# Reading a minibinder's interface with NADH-quinone oxidoreductase

The target comes from NADH-quinone oxidoreductase, the respiratory enzyme that passes electrons from NADH to quinone. The site is the edge of a β-sheet, together with the sheet's face and a neighboring helix.

Target sequence: MADRAMIDVLKEKLGSIINDISQPRKRRIYLSVDRENVQEAARVIFYDLGGRLCTASGIDTMPGVEIIYHFFIEHPDYEKIMVNLKTLAPKPDLITKSVGAVFKAAEWIEREIAEMFGVTFEGHPDPRKLLLADDWPEGLYPLRSDYPQKDVEGFEPQDVDEPHPDATHLL

Starting minibinder, 68 residues: SDDDDEPVIDVDLLVKLKKNDDGEIMPVILATFTPSPAVSDEEANKFKYSVIDDVIDDVEEFIAALQN

This is the structural model for those sequences.
């Protein structure tokens, strides 16, 4: 049974690198770290605290692109709560360290953020997918499913690959 | 200008879903929040994280319904 509040666990384990931490909602903790510390913070949350990466957010802001890794804590010894790890890839260089280098679940999400906002994730394990080229992997199916829905070329977008029958995109 | 005096936040939001190698659906949230000068940083951050939290909840419900 988890008796300690997760915010106190985070302060104990990561306090030396946390810039800001708050619990604005009962089920949501937000913490921020400098880009130099994002891999260590992600390692602690994922491996030591049993955080499962549910999703990530890329947010364009005036000082840079804010990247938020949204973890659910699923470890039986800890409070089951969402922990949102924030870092900033500052303008003009838009560089941060890849959390995909720490665990695989972050790789695809980082490629999408890189593609949309131009962020460089240093140390990303599959840099080929951060370069838009013909060898883009089969994981482009969600992007191809979006192509027929853009109405770019009128009624039917040139009979490219049919979207997968699953409703796997949300636009 | 009159746009500078109003407290508005422009939001552009895209959620992409991809099925990974294990068959799990992974979302990513891609957003731009452009607060007008009348919006304080505190108000903008509160709104931003409220929107992100709501989107995560809705997407997780949607994904769960697809997998049941």
């Amino acid at each position: 049974m988890a008796d300690r509040a997760m915010i106190d666990v985070l302060k104990e384990k990561l306090g030396s690198i946390i810039n800001d931490i708050s619990q604005p909602r009962k089920r949501r903790i937000y913490l921020s770290v400098d880009r130099e510390n994002v891999q260590e913070a992600a390692r602690v949350i994922f491996y030591d605290l049993g955080g499962r990466l549910c999703t990530a957010s890329g947010i364009d802001t005036m000082p840079g692109v804010e990247i938020i890794y949204h973890f659910f804590i699923e470890h039986p010894d800890y409070e089951k709560i969402m922990v949102n790890l924030k870092t900033l890839a500052p303008k003009p260089d838009l560089i941060t360290k890849s959390v995909g280098a720490v665990f695989k679940a972050a790789e695809w999400i980082e490629r999408e953020i890189a593609e949309m906002f131009g962020v460089t994730f240093e140390g990303h394990p599959d840099p080929r997918k951060l370069l838009l080229a013909d060898d883009w992997p089969e994981g482009l199916y969600p992007l191809r499913s979006d192509y027929p829905q853009k109405d770019v070329e009128g009624f039917e977008p040139q009979d490219v690959d049919e979207p997968h029958p699953d409703a796997t995109h949300l636009l | 200008s009159d746009d500078d005096d109003e407290p508005v936040i422009d939001v552009d939001l895209l959620v992409k879903l991809k099925k990974n190698d294990d068959g799990e659906i992974m979302p990513v949230i891609l957003a731009t929040f452009t607060p007008s000068p009348a919006v304080s940083d505190e108000e903008a951050n509160k709104f931003k994280y409220s929107v992100i939290d709501d989107v995560i909840d809705d997407v997780e419900e949607f994904i769960a319904a697809l997998q049941n």

None of these binders has been made or tested, so all structures and outcomes are predictions.

The binder's second strand pairs with the sheet edge at target A56, G58 and D60. Side chains from its first and second strands meet the target helix around W108, while its own helix lies across the sheet face. Each variant is built from and compared with the working design, the best one so far. Mutations always refer to the binder, and because they come in groups, explanations for single mutations are inferences.

## The binder helix and the paired strand

The binder with I52V, I56N and E60Q is predicted to be a much weaker hit than the starting design. It has no reliable pose, so only the old contacts can be read: binder I52 rests on target I59, binder I56 on target T55, H70 and M82, and binder E60 on target F72. Polar asparagine plausibly suits the patch around target M82 poorly.

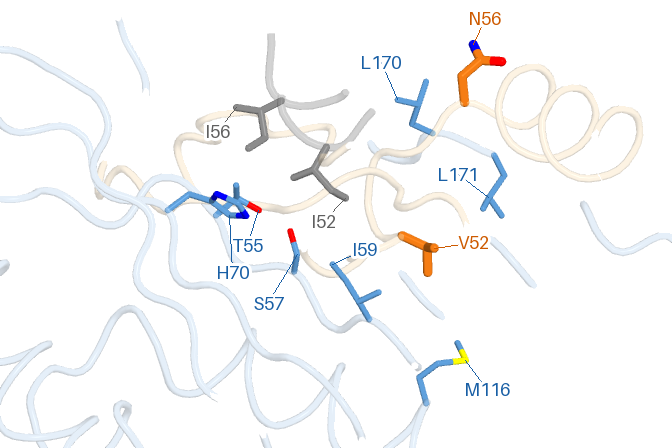
I52V and I56N, laid onto the earlier pose near target T55, I59 and H70, with old side chains gray, new ones orange and target residues blue. In every panel, a dashed line is a polar contact in that particular model; the text goes by what most predictions agree on, which may be fewer bonds.

Combining L14I, M26E and D53S greatly weakens predicted binding. Binder I14 reaches target L143, but binder E26 loses methionine's contact with target I109. Binder S53 offers only hydrogen bonds to target R25 and R28, where aspartate forms salt bridges, and lets go of target Y30. Both the lost charge pairing and the new charge beside nonpolar residues may hurt.

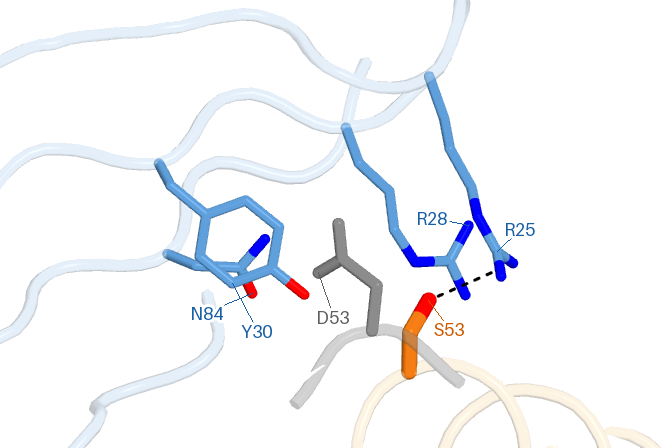
D53S beside target R25, R28 and Y30.

Modeling suggests that L17Q, P27V and E60D loosen binding sharply. In the working design, binder P27 lies against target T55 and binder E60 against target F72, while binder L17 has no lasting partner. The variant cannot be placed with confidence, which leaves the cause open.

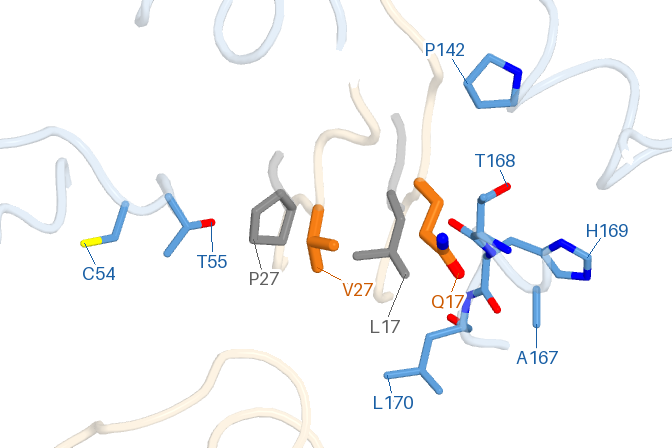
P27V and L17Q on the earlier pose, with target C54, T55 and H169.

With I29L, F33S and E60I, the binder is a far weaker predicted hit, and its pose is uncertain. Binder I29 normally bonds to the backbone of target A56 and G58, and binder F33 covers target I59. Serine is probably too small and polar to replace that ring.

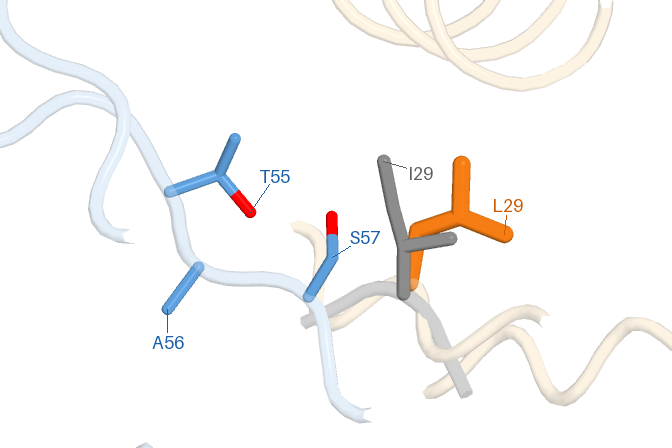
I29L on the earlier pose, beside target T55, A56 and S57.

L14A, K18Y and I52K together weaken computed binding severely. No dependable complex emerges. Beforehand, binder L14 grazes target M116, binder K18 leans on target W108, and binder I52 meets target I59. Putting a charged lysine against that nonpolar isoleucine is one likely cost.

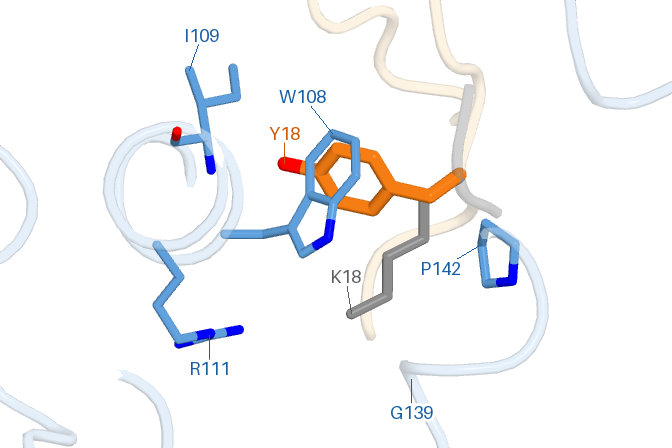
K18Y on the earlier pose, near target W108, I109 and R111.

The modeled complex suggests that I29F, S50N and D53E loosen binding. Binder F29 keeps the strand pairing and adds contact with target T55, which binder I56 loses. Binder N50 gains a hydrogen bond to target R25. Binder E53 keeps the salt bridge to target R25 but not to R28, so side-chain length may matter here as well as charge.

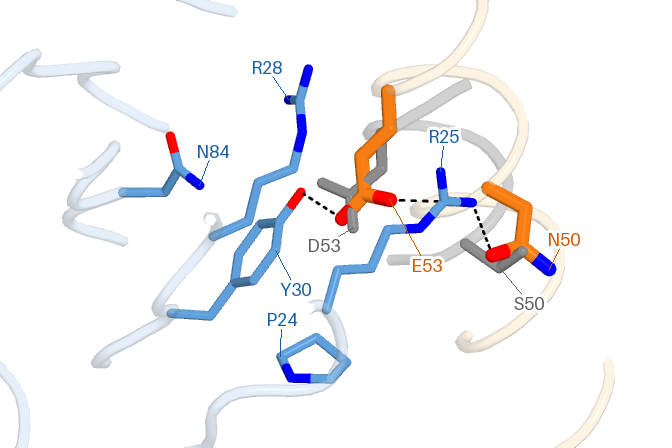
D53E and S50N near target R25, R28 and Y30.

The binder carrying A31W, I56S and E60Y is expected to be a much weaker hit. Its placement is unresolved. Binder A31 ordinarily pairs with target G58 and D60, where tryptophan might crowd the interface, and serine would offer target H70 and M82 less nonpolar surface than binder I56 does.

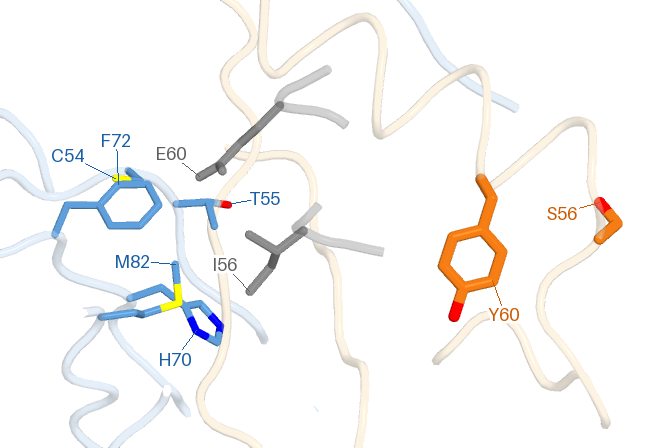
E60Y and I56S on the earlier pose, near target H70, F72 and M82.

K18R, K19V and I52M weaken predicted binding. Binder R18 stays on target W108, and position 19 makes no steady contact before or after. Binder M52 only brushes target S57 and I59, while binder I29 loses its packing against target S57. Flexible methionine seems to fill this space less well than branched isoleucine.

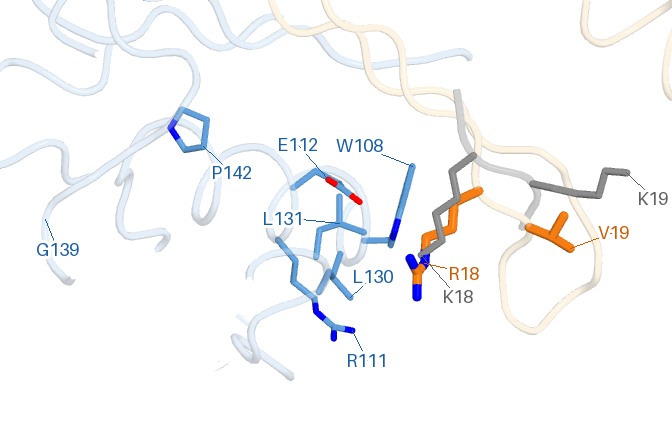
K18R and K19V with target W108, R111 and E112.

## The sheet edge and its flanks

Modeling indicates that P27S, I29G and F33R loosen binding greatly. There is no trustworthy pose to inspect. The original side chains sit on target T55, S57 and I59, respectively, so nonpolar packing is at risk all along the strand. Glycine also tends to destabilize β-strands.

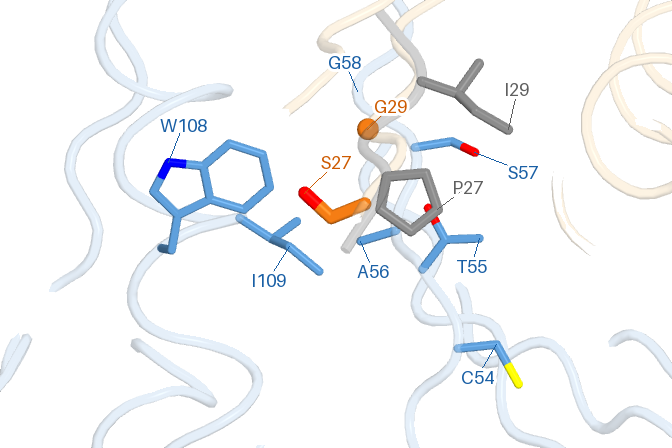
P27S and I29G on the earlier pose, along target C54 through G58.

The binder with P27A, S50G and E60L is predicted to be a much stronger hit, and it becomes the working design. Where binder P27 packs against target T55 and makes a backbone hydrogen bond to it, binder A27 pairs backbone to backbone with target C54 and A56. Alanine has the amide hydrogen that proline lacks, which may extend the shared sheet. Valine and serine have it too, so it evidently cannot rescue every combination.

Binder G50 gives up a faint contact with target R25, and binder L60 leaves target F72 to skim T55 and M82. Binder K16, M26 and V28 gain packing on target W108, C54 and I113, respectively, although binder I56 loses target T55. The credit belongs to the mutations as a group.

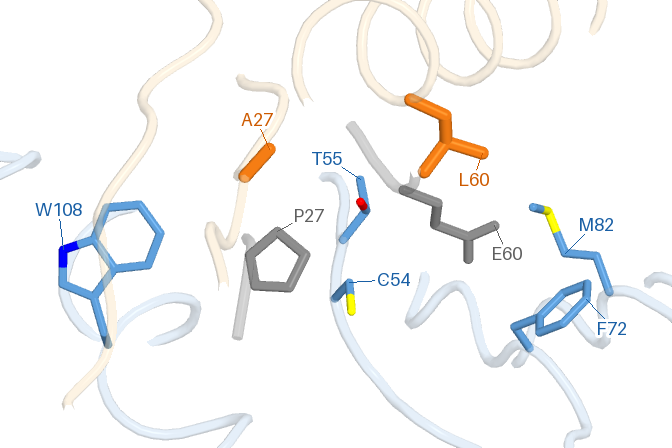
P27A and E60L near target C54, T55, F72 and M82.

Adding I25L, M26A and L30F greatly weakens predicted binding. Binder L25 loses a light touch on target C54, and binder A26 keeps target W108 but not C54 or A105. Binder F30 retains leucine's partners, target I113, M116 and F117, and adds E112. However, the pose shifts, and binder A27 no longer pairs with target C54. The shortened side chain at 26 and the bulkier one at 30 could both contribute.

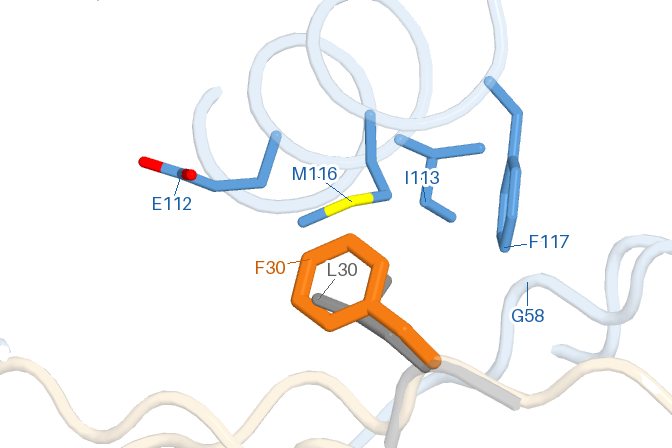
L30F among target E112, I113, M116 and F117.

The modeled complex suggests that K19V, L30F and A31G loosen binding. Binder V19 has no steady partner, and binder F30 again adds target E112. Binder G31 preserves the backbone bonds to target G58 and D60, but neighboring T32 slips off target D60. A new salt bridge from binder D54 to target R25 does not make up the difference. The ring may fit less well than leucine, or glycine may make the strand too flexible.

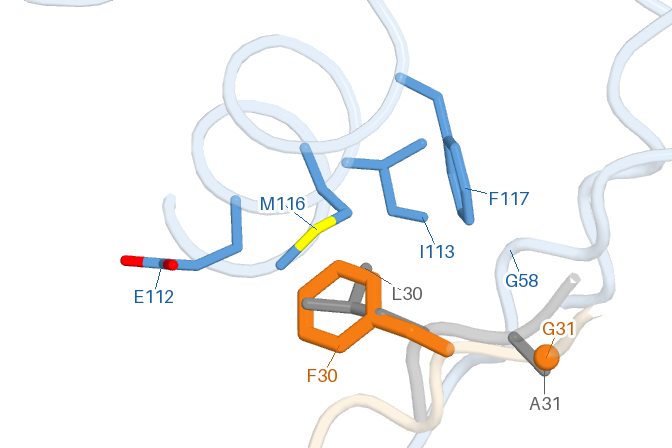
L30F and A31G near target G58, I113 and F117.

With I56V, D58A and F62L, the binder is a stronger predicted hit, and these mutations join P27A, S50G and E60L in the working design. Binder V56 keeps target H70 and M82 and regains T55, suggesting that a compact nonpolar group fits well here. Binder M26 picks up target L53, while binder A27 trades its pairing with target C54 for a backbone hydrogen bond to T55. Binder positions 58 and 62 have no steady target contact before or after, but they could help indirectly.

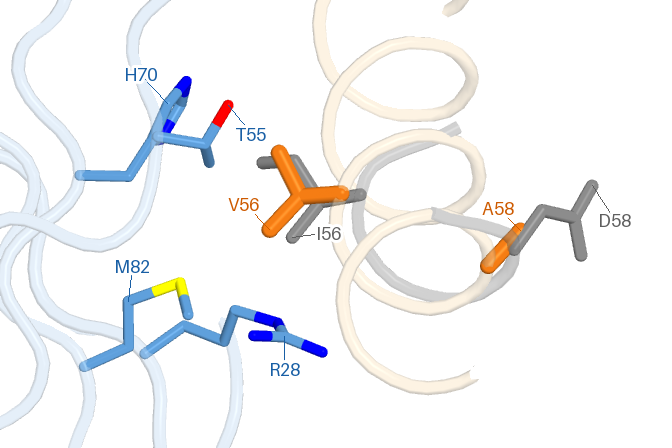
I56V and D58A with target R28, T55, H70 and M82.

## Charged partners and the target helix

T32H, K48D and D57Q sharply weaken computed binding. Binder H32 keeps threonine's contact with target D60, adds a hydrogen bond to it and reaches target L143. But K48D removes the salt bridge to target E66, and D57Q reduces the one with target R28 to a hydrogen bond. The binder shifts, and its Y49 loses a hydrogen bond to target E66 and packing on I68. The lost charge pairs probably outweigh the gains.

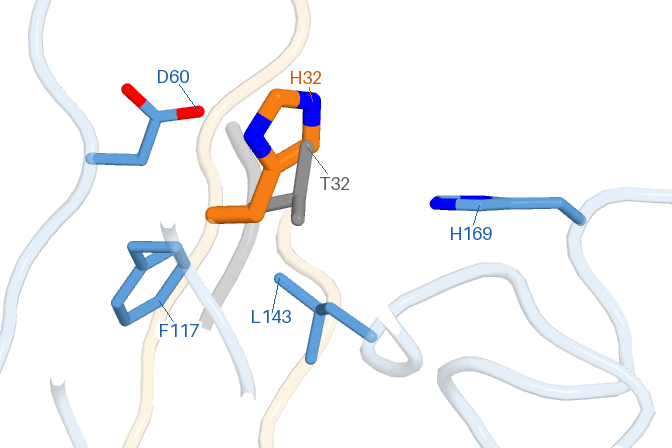
T32H near target D60, F117 and L143, with the old binder laid onto the new pose.

The model suggests that P7F, K18R and V28T loosen binding greatly. Binder position 7 remains without a partner, and binder R18 adds a salt bridge to target E112. Binder T28 hydrogen-bonds to the same glutamate but loses valine's packing on target W108 and I113, and binder K16 and M26 also leave target W108. Threonine has nearly valine's shape, which points to its polarity as a liability in this cluster.

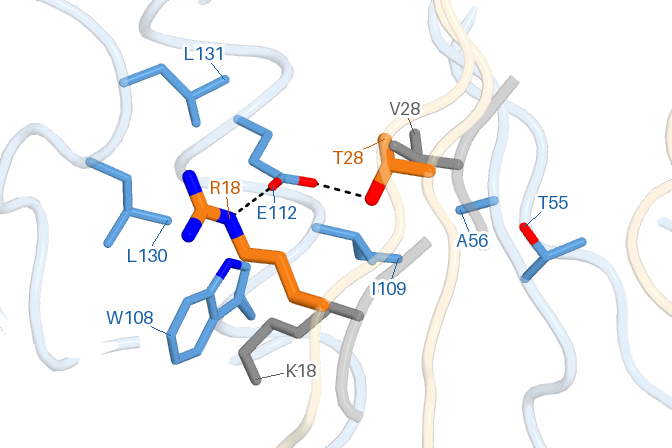
V28T and K18R beside target W108, I109 and E112.

The binder with D21N, A27L and D53A is expected to be a far weaker hit. Binder position 21 has no steady contact either way. Binder L27 keeps its backbone bond to target T55 and now packs there, but neighbors M26 and V28 lose target L53 and I113, respectively, perhaps through crowding. Binder A53 gives up the hydrogen bond to target Y30 and the packing on R28, merely grazing R25 and Y30.

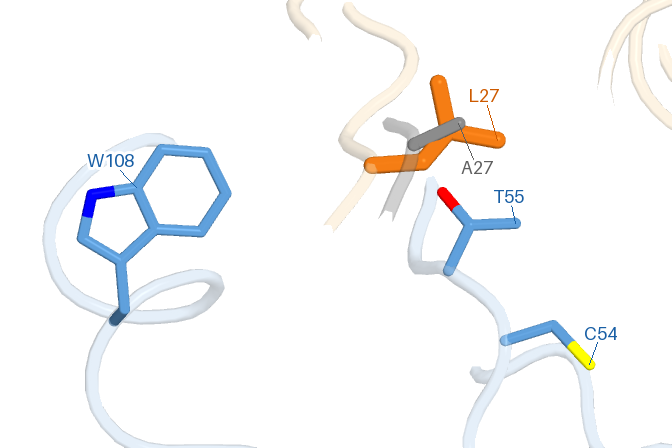
A27L beside target C54, T55 and W108.

K18H, V28S and I29H greatly weaken predicted binding, and the variant finds no convincing pose. In the working design, binder K18 touches target W108, binder V28 nestles among target W108, I109, E112 and I113, and binder I29 covers target S57. As with threonine, a polar group at binder position 28 is a reasonable suspect.

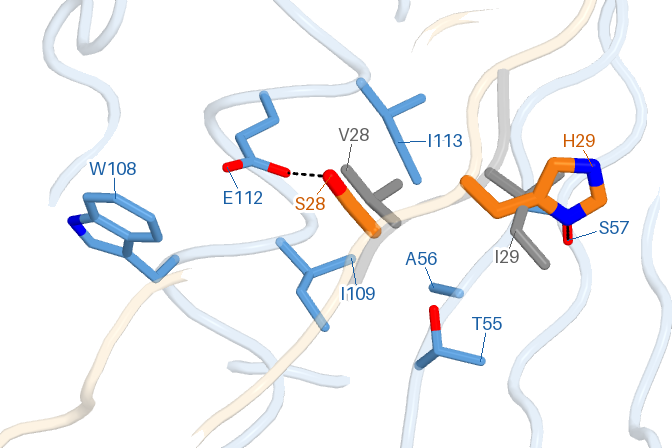
V28S and I29H with target S57, W108, I109 and I113.

The modeled complex suggests that K18F, L30Y and I52V loosen binding. Binder F18 spreads from target W108 onto I109 and E112, and binder D21 gains a hydrogen bond to that tryptophan. Yet binder K16, M26 and V28 all lose it, so the new ring may simply displace useful packing. The tyrosine at binder position 30 keeps target F117 and reaches L143 but abandons I113 and M116. Binder V52 only skims target I59 and nearby residues.

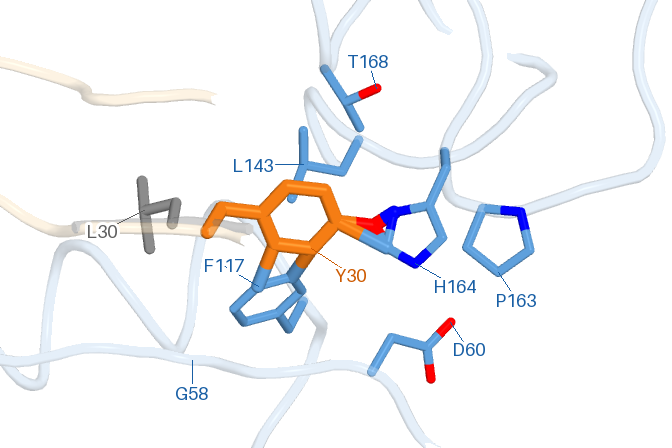
L30Y near target D60, F117 and L143.

The binder with A27Y, T32V and D53K is predicted to be a much weaker hit. Its pose is too uncertain to give contacts. Tyrosine may be too large where binder A27 meets target T55, and valine removes a hydroxyl beside target D60. D53K would bring a positive charge toward target R28, inviting repulsion.

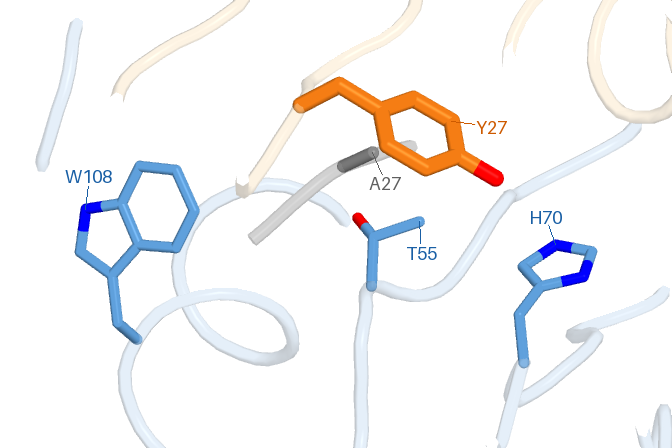
A27Y with target T55, H70 and W108.

## The interface as a whole

The best design carries P27A, S50G, I56V, D58A, E60L and F62L. It is predicted to bind far better than the start, and its interface is modeled with confidence.

Final sequence: SDDDDEPVIDVDLLVKLKKNDDGEIMAVILATFTPSPAVSDEEANKFKYGVIDDVVDAVLELIAALQN

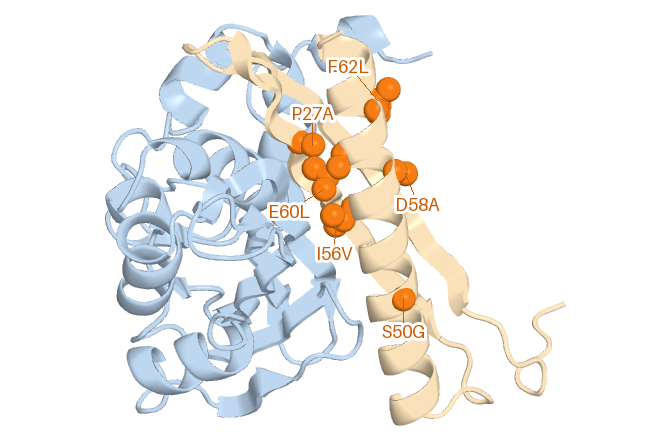
The final complex, with the target pale blue, the binder pale orange and side chains that differ from the start as orange spheres.

The predictions favor a binder strand that runs along target T55 to D60, held by backbone hydrogen bonds from binder positions 27, 29 and 31. The preferred pattern is alanine at 27 and 31, isoleucine at 29, and phenylalanine at 33 over target I59.

Against the target helix, they favor nonpolar, nonaromatic side chains: binder M26 and V28 on target W108 and I109, and binder L30 on target I113, M116 and F117. On the sheet face, they favor binder I52 on target I59 and a compact nonpolar residue such as valine at binder position 56, against target T55, H70 and M82. Binder Y49, though never varied, packs on target Y30 and I68 and hydrogen-bonds to target E66 and K86.

Around this core, the favored design keeps binder D53 against target R28 and Y30, and pairs binder K16, E24, K48 and D57 with target E112, R52, E66 and R28, respectively.

Although no mutation is tried alone, the predictions argue against polar residues at binder positions 26, 28 and 56, bulk at 27 and 31, aromatic rings at 30, glycine within the paired strand, and removing or reversing the charges at 48, 53 and 57.